The target is a DUF5130 family protein from an Actinomycetota bacterium.

Target sequence: MECWVAHVAGGEFFTARQRGDIEQAAQIAQRASGLTFAAFVGDVPSRDAAEDMLVKLPKAESCVLVAVDPQARTVDVVTGPQAQRWLPDDRCRLAILTMSSRFSVGDIAGGLRAGIILLGEQAAHPPELNTDEPA

Starting nanobody, numbered sequentially along the chain: QVQLVESGGGLVQAGGSLRLSCAASGRTSSRSLMGWFRQAPGKEREFVAVVSGEDGSTDYAHSVKGRFTISRDNAKNTVYLQMNSLKPEDTAVYYCAVLNGPGLSYGSLYWGQGTQVTVSS

Folding the sequences together gives this model.
Amino acid sequence: MECWVAHVAGGEFFTARQRGDIEQAAQIAQRASGLTFAAFVGDVPSRDAAEDMLVKLPKAESCVLVAVDPQARTVDVVTGPQAQRWLPDDRCRLAILTMSSRFSVGDIAGGLRAGIILLGEQAAHPPELNTDEPA
Amino acid sequence: QVQLVESGGGLVQAGGSLRLSCAASGRTSSRSLMGWFRQAPGKEREFVAVVSGEDGSTDYAHSVKGRFTISRDNAKNTVYLQMNSLKPEDTAVYYCAVLNGPGLSYGSLYWGQGTQVTVSS
Repeated sequence: MECWVAHVAGGEFFTARQRGDIEQAAQIAQRASGLTFAAFVGDVPSRDAAEDMLVKLPKAESCVLVAVDPQARTVDVVTGPQAQRWLPDDRCRLAILTMSSRFSVGDIAGGLRAGIILLGEQAAHPPELNTDEPA
Repeated sequence: QVQLVESGGGLVQAGGSLRLSCAASGRTSSRSLMGWFRQAPGKEREFVAVVSGEDGSTDYAHSVKGRFTISRDNAKNTVYLQMNSLKPEDTAVYYCAVLNGPGLSYGSLYWGQGTQVTVSS
């Protein structure tokens, strides 16, 4: 695990089991895509703030950061320049909607697990036109 | 507050087509995401397709790429799902969803009541 991060103001947001589930999802996604996945939970006042967090990560160019602000009830997915080649912003929208459905009922850890796995799967299948139906 | 009404579901033979519609009433932002989820009996609700109100870009679950097409009519505030080459595995209740709000706030996620799609062999 190269740049997995989960932060909560004043303490741990997740139980040890929840952190383990998210870390496992990050490992699965990394194996599928070759990209490094990180999550942050805390104060994220804007997408620019999430991008500032991303650029400070080790090997940021190949990182995908999922930034969740539970107080503001927002989620952003930001990508380094290498990662963006496989996960342009429009591909990340699928994961944002999927995570949002779980976050809306208070399941932040489950949403992060599902969203990170989905992002890894999307990155393993590069963006193509609507004619990329599997054989 | 956004209300969503799905229509277009029904029974169809494998290989057939259906077009789902979802009309949104109430205020949606230019940055909203509109999409479709589906849920088969005994399974978790899964993502199908999304279209952005901001730039019209789309994305699809891998299992439906090339067979399903999502589109959006901003004048009618309606999203459509054209489903072609249907398979029995596509049998599910299809739910329309809108993630509304200027910052993609998941506190502004709205769901329709669902429409049944049944694909028989």

Every structure and outcome here is a computer prediction, and none has been measured in a lab.

The first variant is Leu99Thr/Ser105Asn, in the binder's CDR3, where Leu99 rests against target Ser100 and Ser105 hydrogen-bonds to the backbone of target Arg73. Predicted affinity falls, so the starting design remains the template, the best so far and the base for each variant. No reliable binding position emerges, leaving the cause unclear.

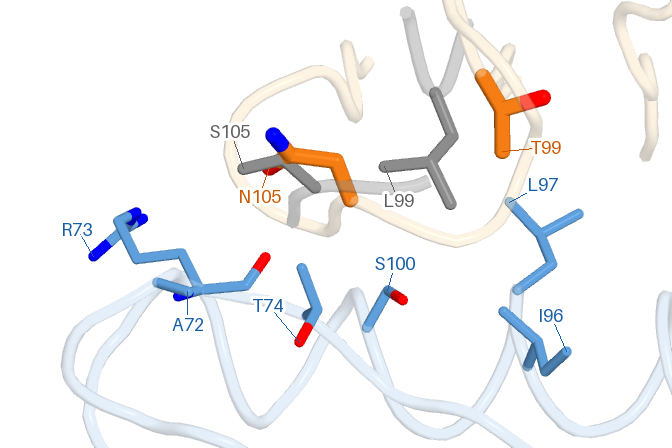
Leu99Thr/Ser105Asn near target Arg73 and Ser100, with old side chains gray, new ones orange and target residues blue. Throughout, dashed lines are the polar contacts of just the one model drawn; the text follows the consensus of the predictions, so the two can differ.

Leu33Glu/Leu99Val/Gly107Tyr alters CDR1's Leu33, which lies against target Arg93, along with Leu99 and Gly107, which grazes target Arg73. The combination is predicted to be harmful. Glutamate might seem a natural partner for arginine, but the complex is too uncertain to show any pairing.

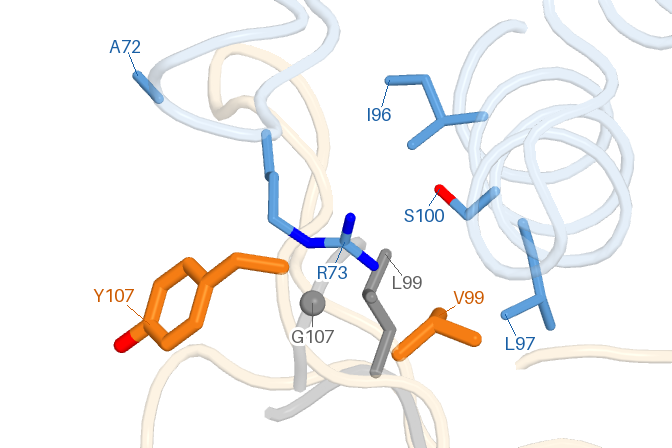
Gly107Tyr and Leu99Val near target Arg73 and Ser100.

Leu104His/Ser105Tyr replaces a CDR3 leucine touching target Ile96 and the serine bonded to target Arg73. This variant outperforms in silico and becomes the template. His104 meets target Thr74 and forms a backbone-to-backbone hydrogen bond with target Val75, while Tyr105 covers target Ala72 and Arg73. The loop probably fits better along this target strand, though the credit cannot be divided. Binder Lys65 also loses an unfavorable approach to target Arg91.

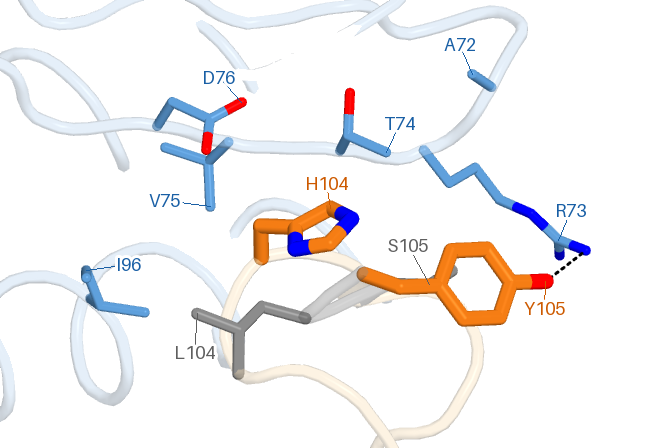
Leu104His/Ser105Tyr beside target Ala72 to Asp76 and Ile96.

Thr28Ile/Ala97Gly changes a CDR1 and a CDR3 residue, neither in lasting contact with the target. The result is a predicted loss. The new residues make no steady contact either, but binder Leu99 and Leu109 leave target Ser100 and Ser101. Glycine's flexibility may loosen the base of CDR3.

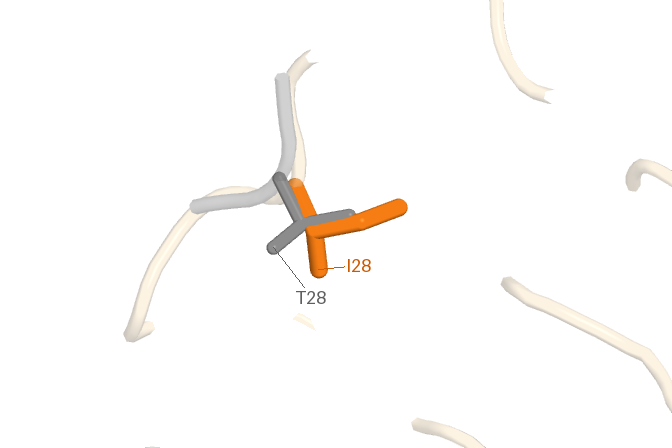
Thr28Ile, with no target residue close enough to draw.

Arg31Asp/Ala97Gly pairs the same glycine with a charge reversal at CDR1's Arg31, also without a steady partner. It is expected to hurt. Binder Leu99 again leaves target Ser100, which casts suspicion on the shared Ala97Gly without proving it responsible.

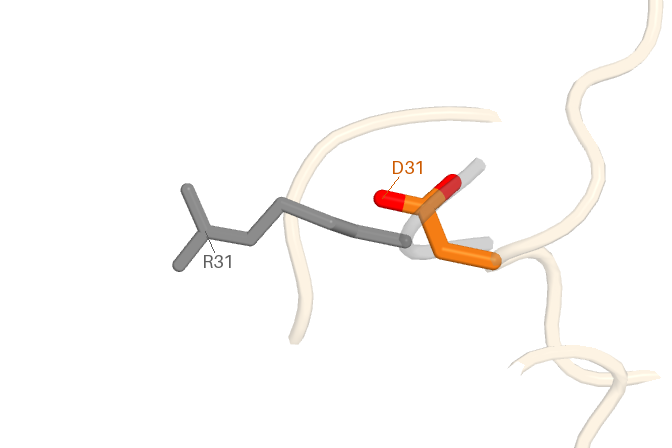
Arg31Asp, with no target residue within drawing range.

In Val50Ile/Tyr105Asn, the outgoing CDR2 valine touches target Leu97, and the tyrosine covers target Ala72 and Arg73. The variant underperforms in silico. Ile50 adds target Arg93 and Leu94 to its contacts, but Asn105 only brushes the strand, and binder Phe37 loses target Ser101. Giving up the ring may cost more than isoleucine adds.

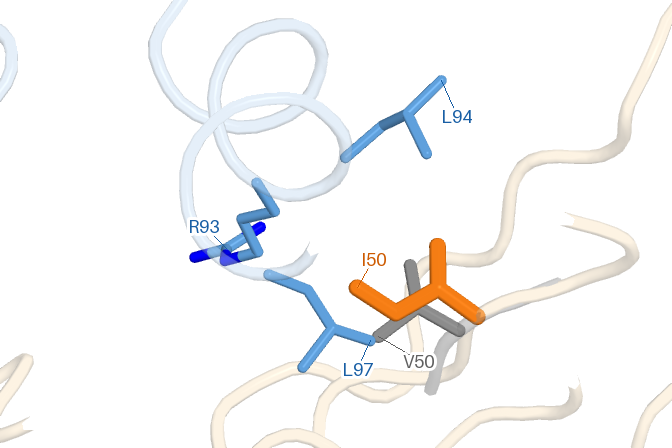
Val50Ile beside target Arg93, Leu94 and Leu97.

Ser52Asn enlarges a CDR2 residue lying against target Arg93. Predicted affinity drops. Asparagine keeps that contact, and binder Asp55 no longer sits near the like charge of target Asp90, so the contacts do not explain the loss.

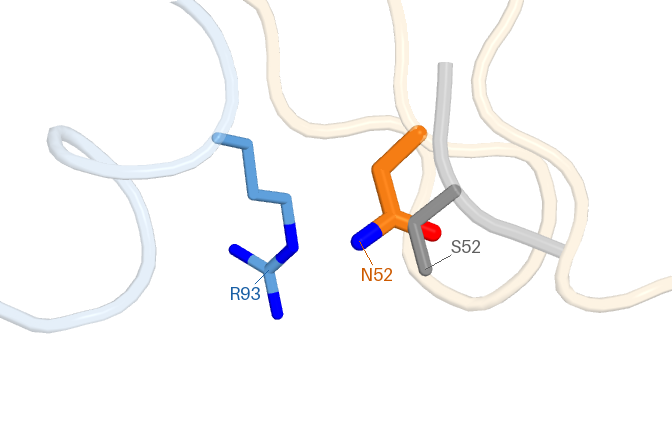
Ser52Asn next to target Arg93.

Tyr106Gln replaces a CDR3 ring that contacts target Arg73, Thr74, Ser100 and Phe103, at a position whose backbone bonds to that of Arg73. A large predicted loss follows, with no dependable placement of the binder. This lone change suggests that the ring is an anchor between target strand and helix, which a flexible, polar glutamine cannot replace.

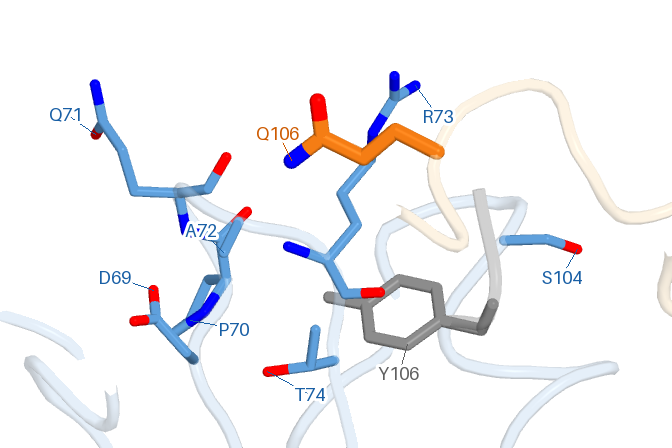
Tyr106Gln among target Pro70, Arg73, Thr74 and Ser104.

Leu99Pro/Tyr105Arg changes the binder's contacts with target Ser100 and with target Ala72 and Arg73. It is predicted to be very harmful, and the complex is left unresolved. Proline could distort CDR3, and arginine could repel target Arg73.

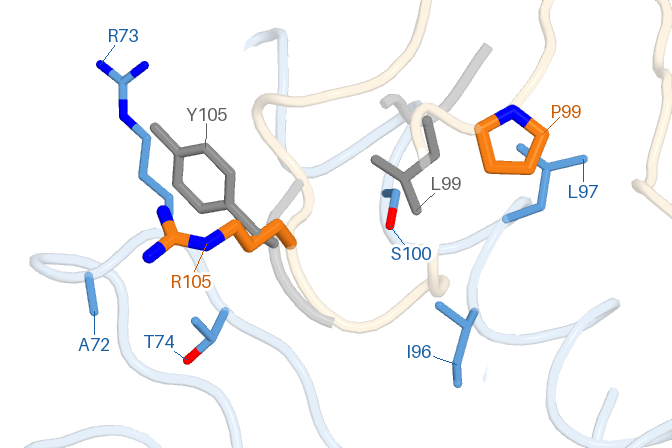
Leu99Pro/Tyr105Arg near target Ala72, Arg73 and Ser100.

Ser52Tyr/Asp59Trp/Tyr105Gln alters the serine against target Arg93, an aspartate hydrogen-bonded to target Gln122, and Tyr105 again. Predicted affinity falls sharply. With no trustworthy structure, crowding by two bulky CDR2 rings and removal of the CDR3 tyrosine are both plausible causes.

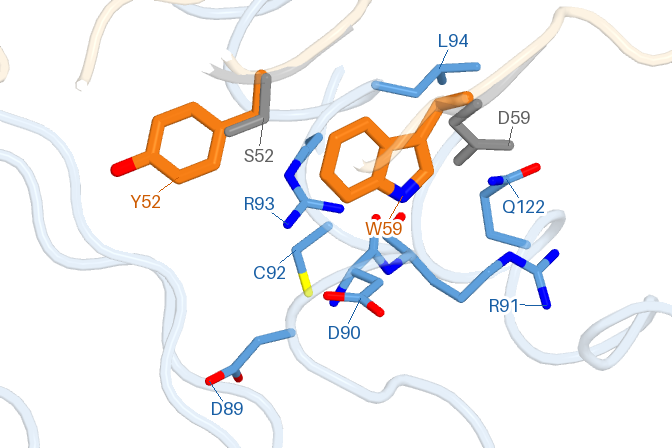
Ser52Tyr and Asp59Trp near target Asp90, Arg93, Leu94 and Gln122.

Gly35Gln adds a side chain at the end of CDR1, where glycine just reaches target Leu97. The change is expected to hurt. Gln35 hydrogen-bonds to target Ser101, but the binder shifts. Despite fresh contacts from binder Phe37, Phe47 and Asp59, the salt bridge between binder Glu44 and target Arg102 breaks. The original fit probably leaves little room here.

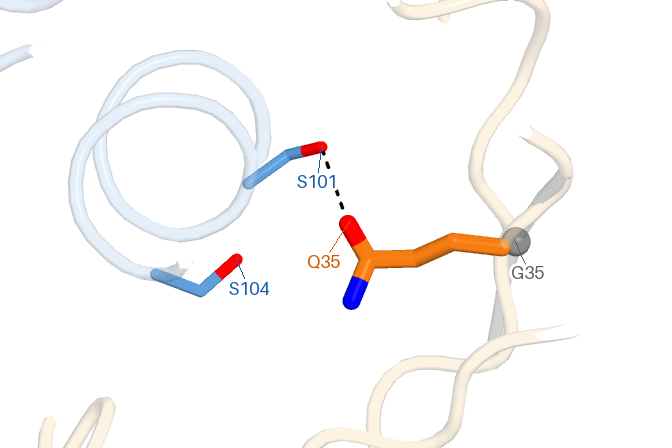
Gly35Gln beside target Ser101 and Ser104.

Asp55Tyr replaces a CDR2 aspartate that forms a salt bridge with target Arg93 but also lies near the negative target Asp90. It brings a large predicted gain and becomes the template. Tyr55 touches target Pro134, binder Ser57 hydrogen-bonds to target Asp90, and binder Arg31 gains a backbone hydrogen bond with target Arg93. Removing the charge likely lets CDR2 settle against the helix, and the new contacts appear to outweigh the salt bridge.

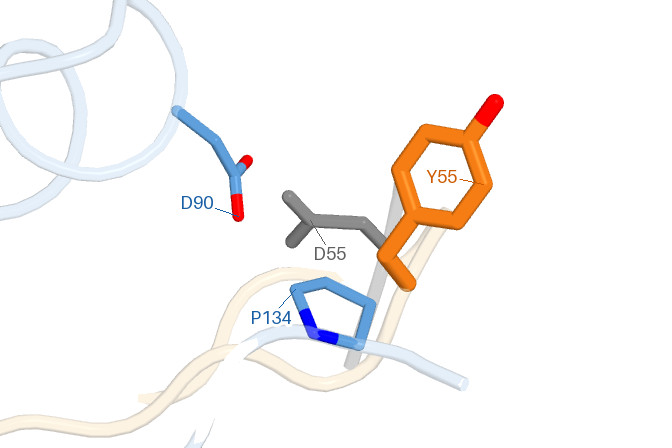
Asp55Tyr with target Asp90 and Pro134.

Leu99Met/His104Thr changes the leucine on target Ser100 and the histidine that now touches target Thr74 and hydrogen-bonds to target Val75 and Asp76. The pair underperforms in silico. Met99 reaches target Ile96 and Leu97 as well, while Thr104 keeps the backbone bond to Val75 but loses the bond to Asp76. That polar contact may matter more than methionine's extra packing.

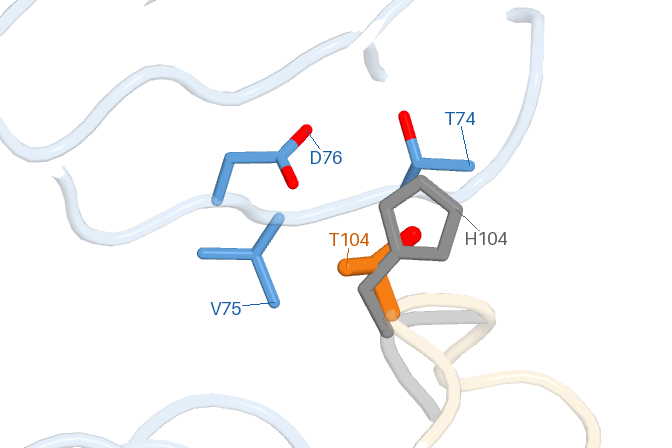
His104Thr beside target Thr74, Val75 and Asp76.

Val98Ser affects a CDR3 residue with no persistent target contact. It is predicted to be harmful. Serine finds no partner, and neighboring Leu99 comes off target Ser100, suggesting that valine supports the loop's shape.

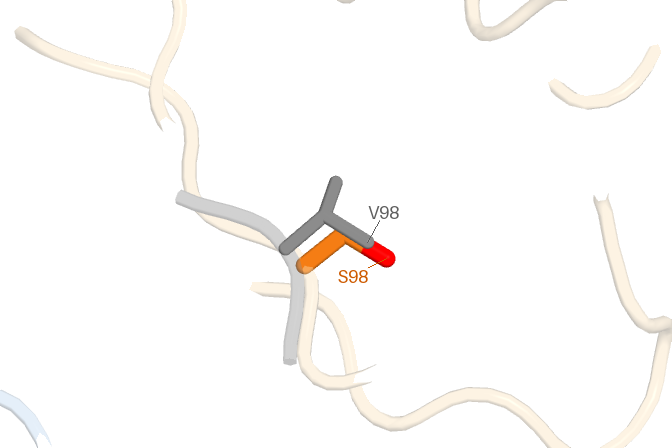
Val98Ser, with no target residue near enough to show.

Arg31Asp/Ser32Ala/Tyr106Trp combines two CDR1 changes with one in CDR3. Arg31 has its backbone bond with target Arg93, Ser32 has no steady partner, and Tyr106 lies between target strand and helix. Predicted affinity rises, and this becomes the template. Asp31 keeps the bond and Ala32 skims Arg93. Trp106 retains tyrosine's contacts and adds target Val68, Pro70, Val75 and Ile108, though binder Leu109 leaves target Ser101. Better filling of this largely hydrophobic pocket is the likeliest reason, but tryptophan is never tested alone.

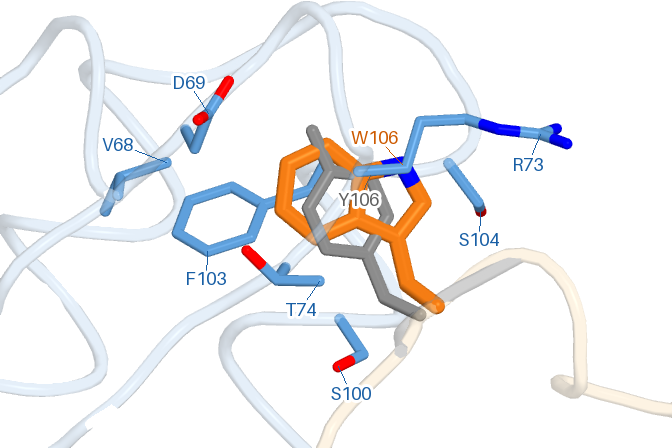
Tyr106Trp among target Val68, Arg73, Thr74, Ser100, Phe103 and Ser104.

Leu33Ile/Val51Tyr changes the leucine spanning target Arg93, Ile96 and Leu97, and a CDR2 valine that grazes target Leu94. This gives a predicted loss. Ile33 no longer reaches Ile96, and Tyr51 gains nothing, so leucine's shape may suit the helix better.

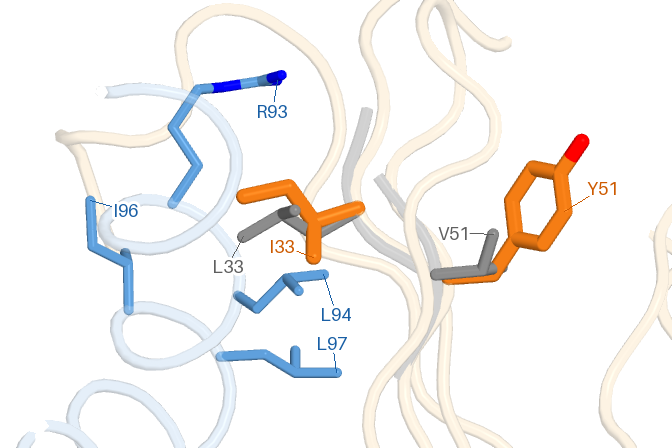
Leu33Ile/Val51Tyr near target Arg93, Leu94, Ile96 and Leu97.

The best design overall carries Arg31Asp/Ser32Ala/Asp55Tyr/Leu104His/Ser105Tyr/Tyr106Trp. It far outperforms the start in silico, with a confidently modelled interface.

Final sequence: QVQLVESGGGLVQAGGSLRLSCAASGRTSSDALMGWFRQAPGKEREFVAVVSGEYGSTDYAHSVKGRFTISRDNAKNTVYLQMNSLKPEDTAVYYCAVLNGPGHYWGSLYWGQGTQVTVSS

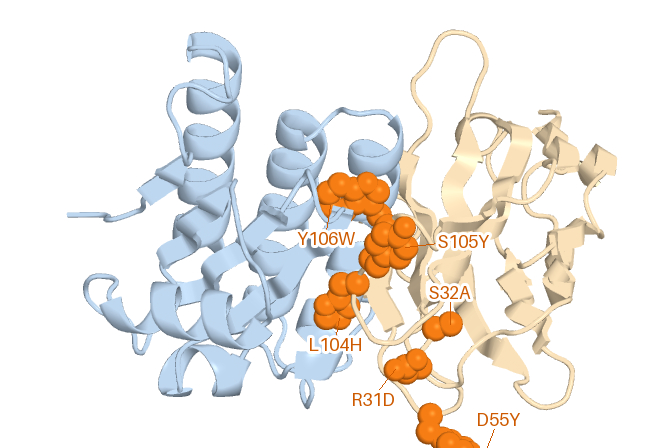
The final complex, with the target pale blue, the binder pale orange and side chains that differ from the start as orange spheres.

Against this target, the predictions favor a CDR3 that pairs with the strand at target Arg73 to Val75, with histidine at binder position 104, tyrosine at 105 and a large aromatic at 106 filling the pocket beside target Phe103. Along the helix from target Arg93 to Ser101, they favor hydrophobic side chains: binder Leu33, Phe37, Val50, Leu99 and Trp111. Near target Asp90, they favor an uncharged tyrosine at binder 55 and small hydrogen-bonding serines at 52 and 57. Binder Glu44 and Asp59 supply polar links to target Arg102 and Gln122.

The predictions disfavor glutamine in place of the ring at binder 106, negative charge at 55 and added bulk at 35 or 52. They also argue for keeping binder Ala97 and Val98, which seem to hold CDR3 in place without steadily touching the target.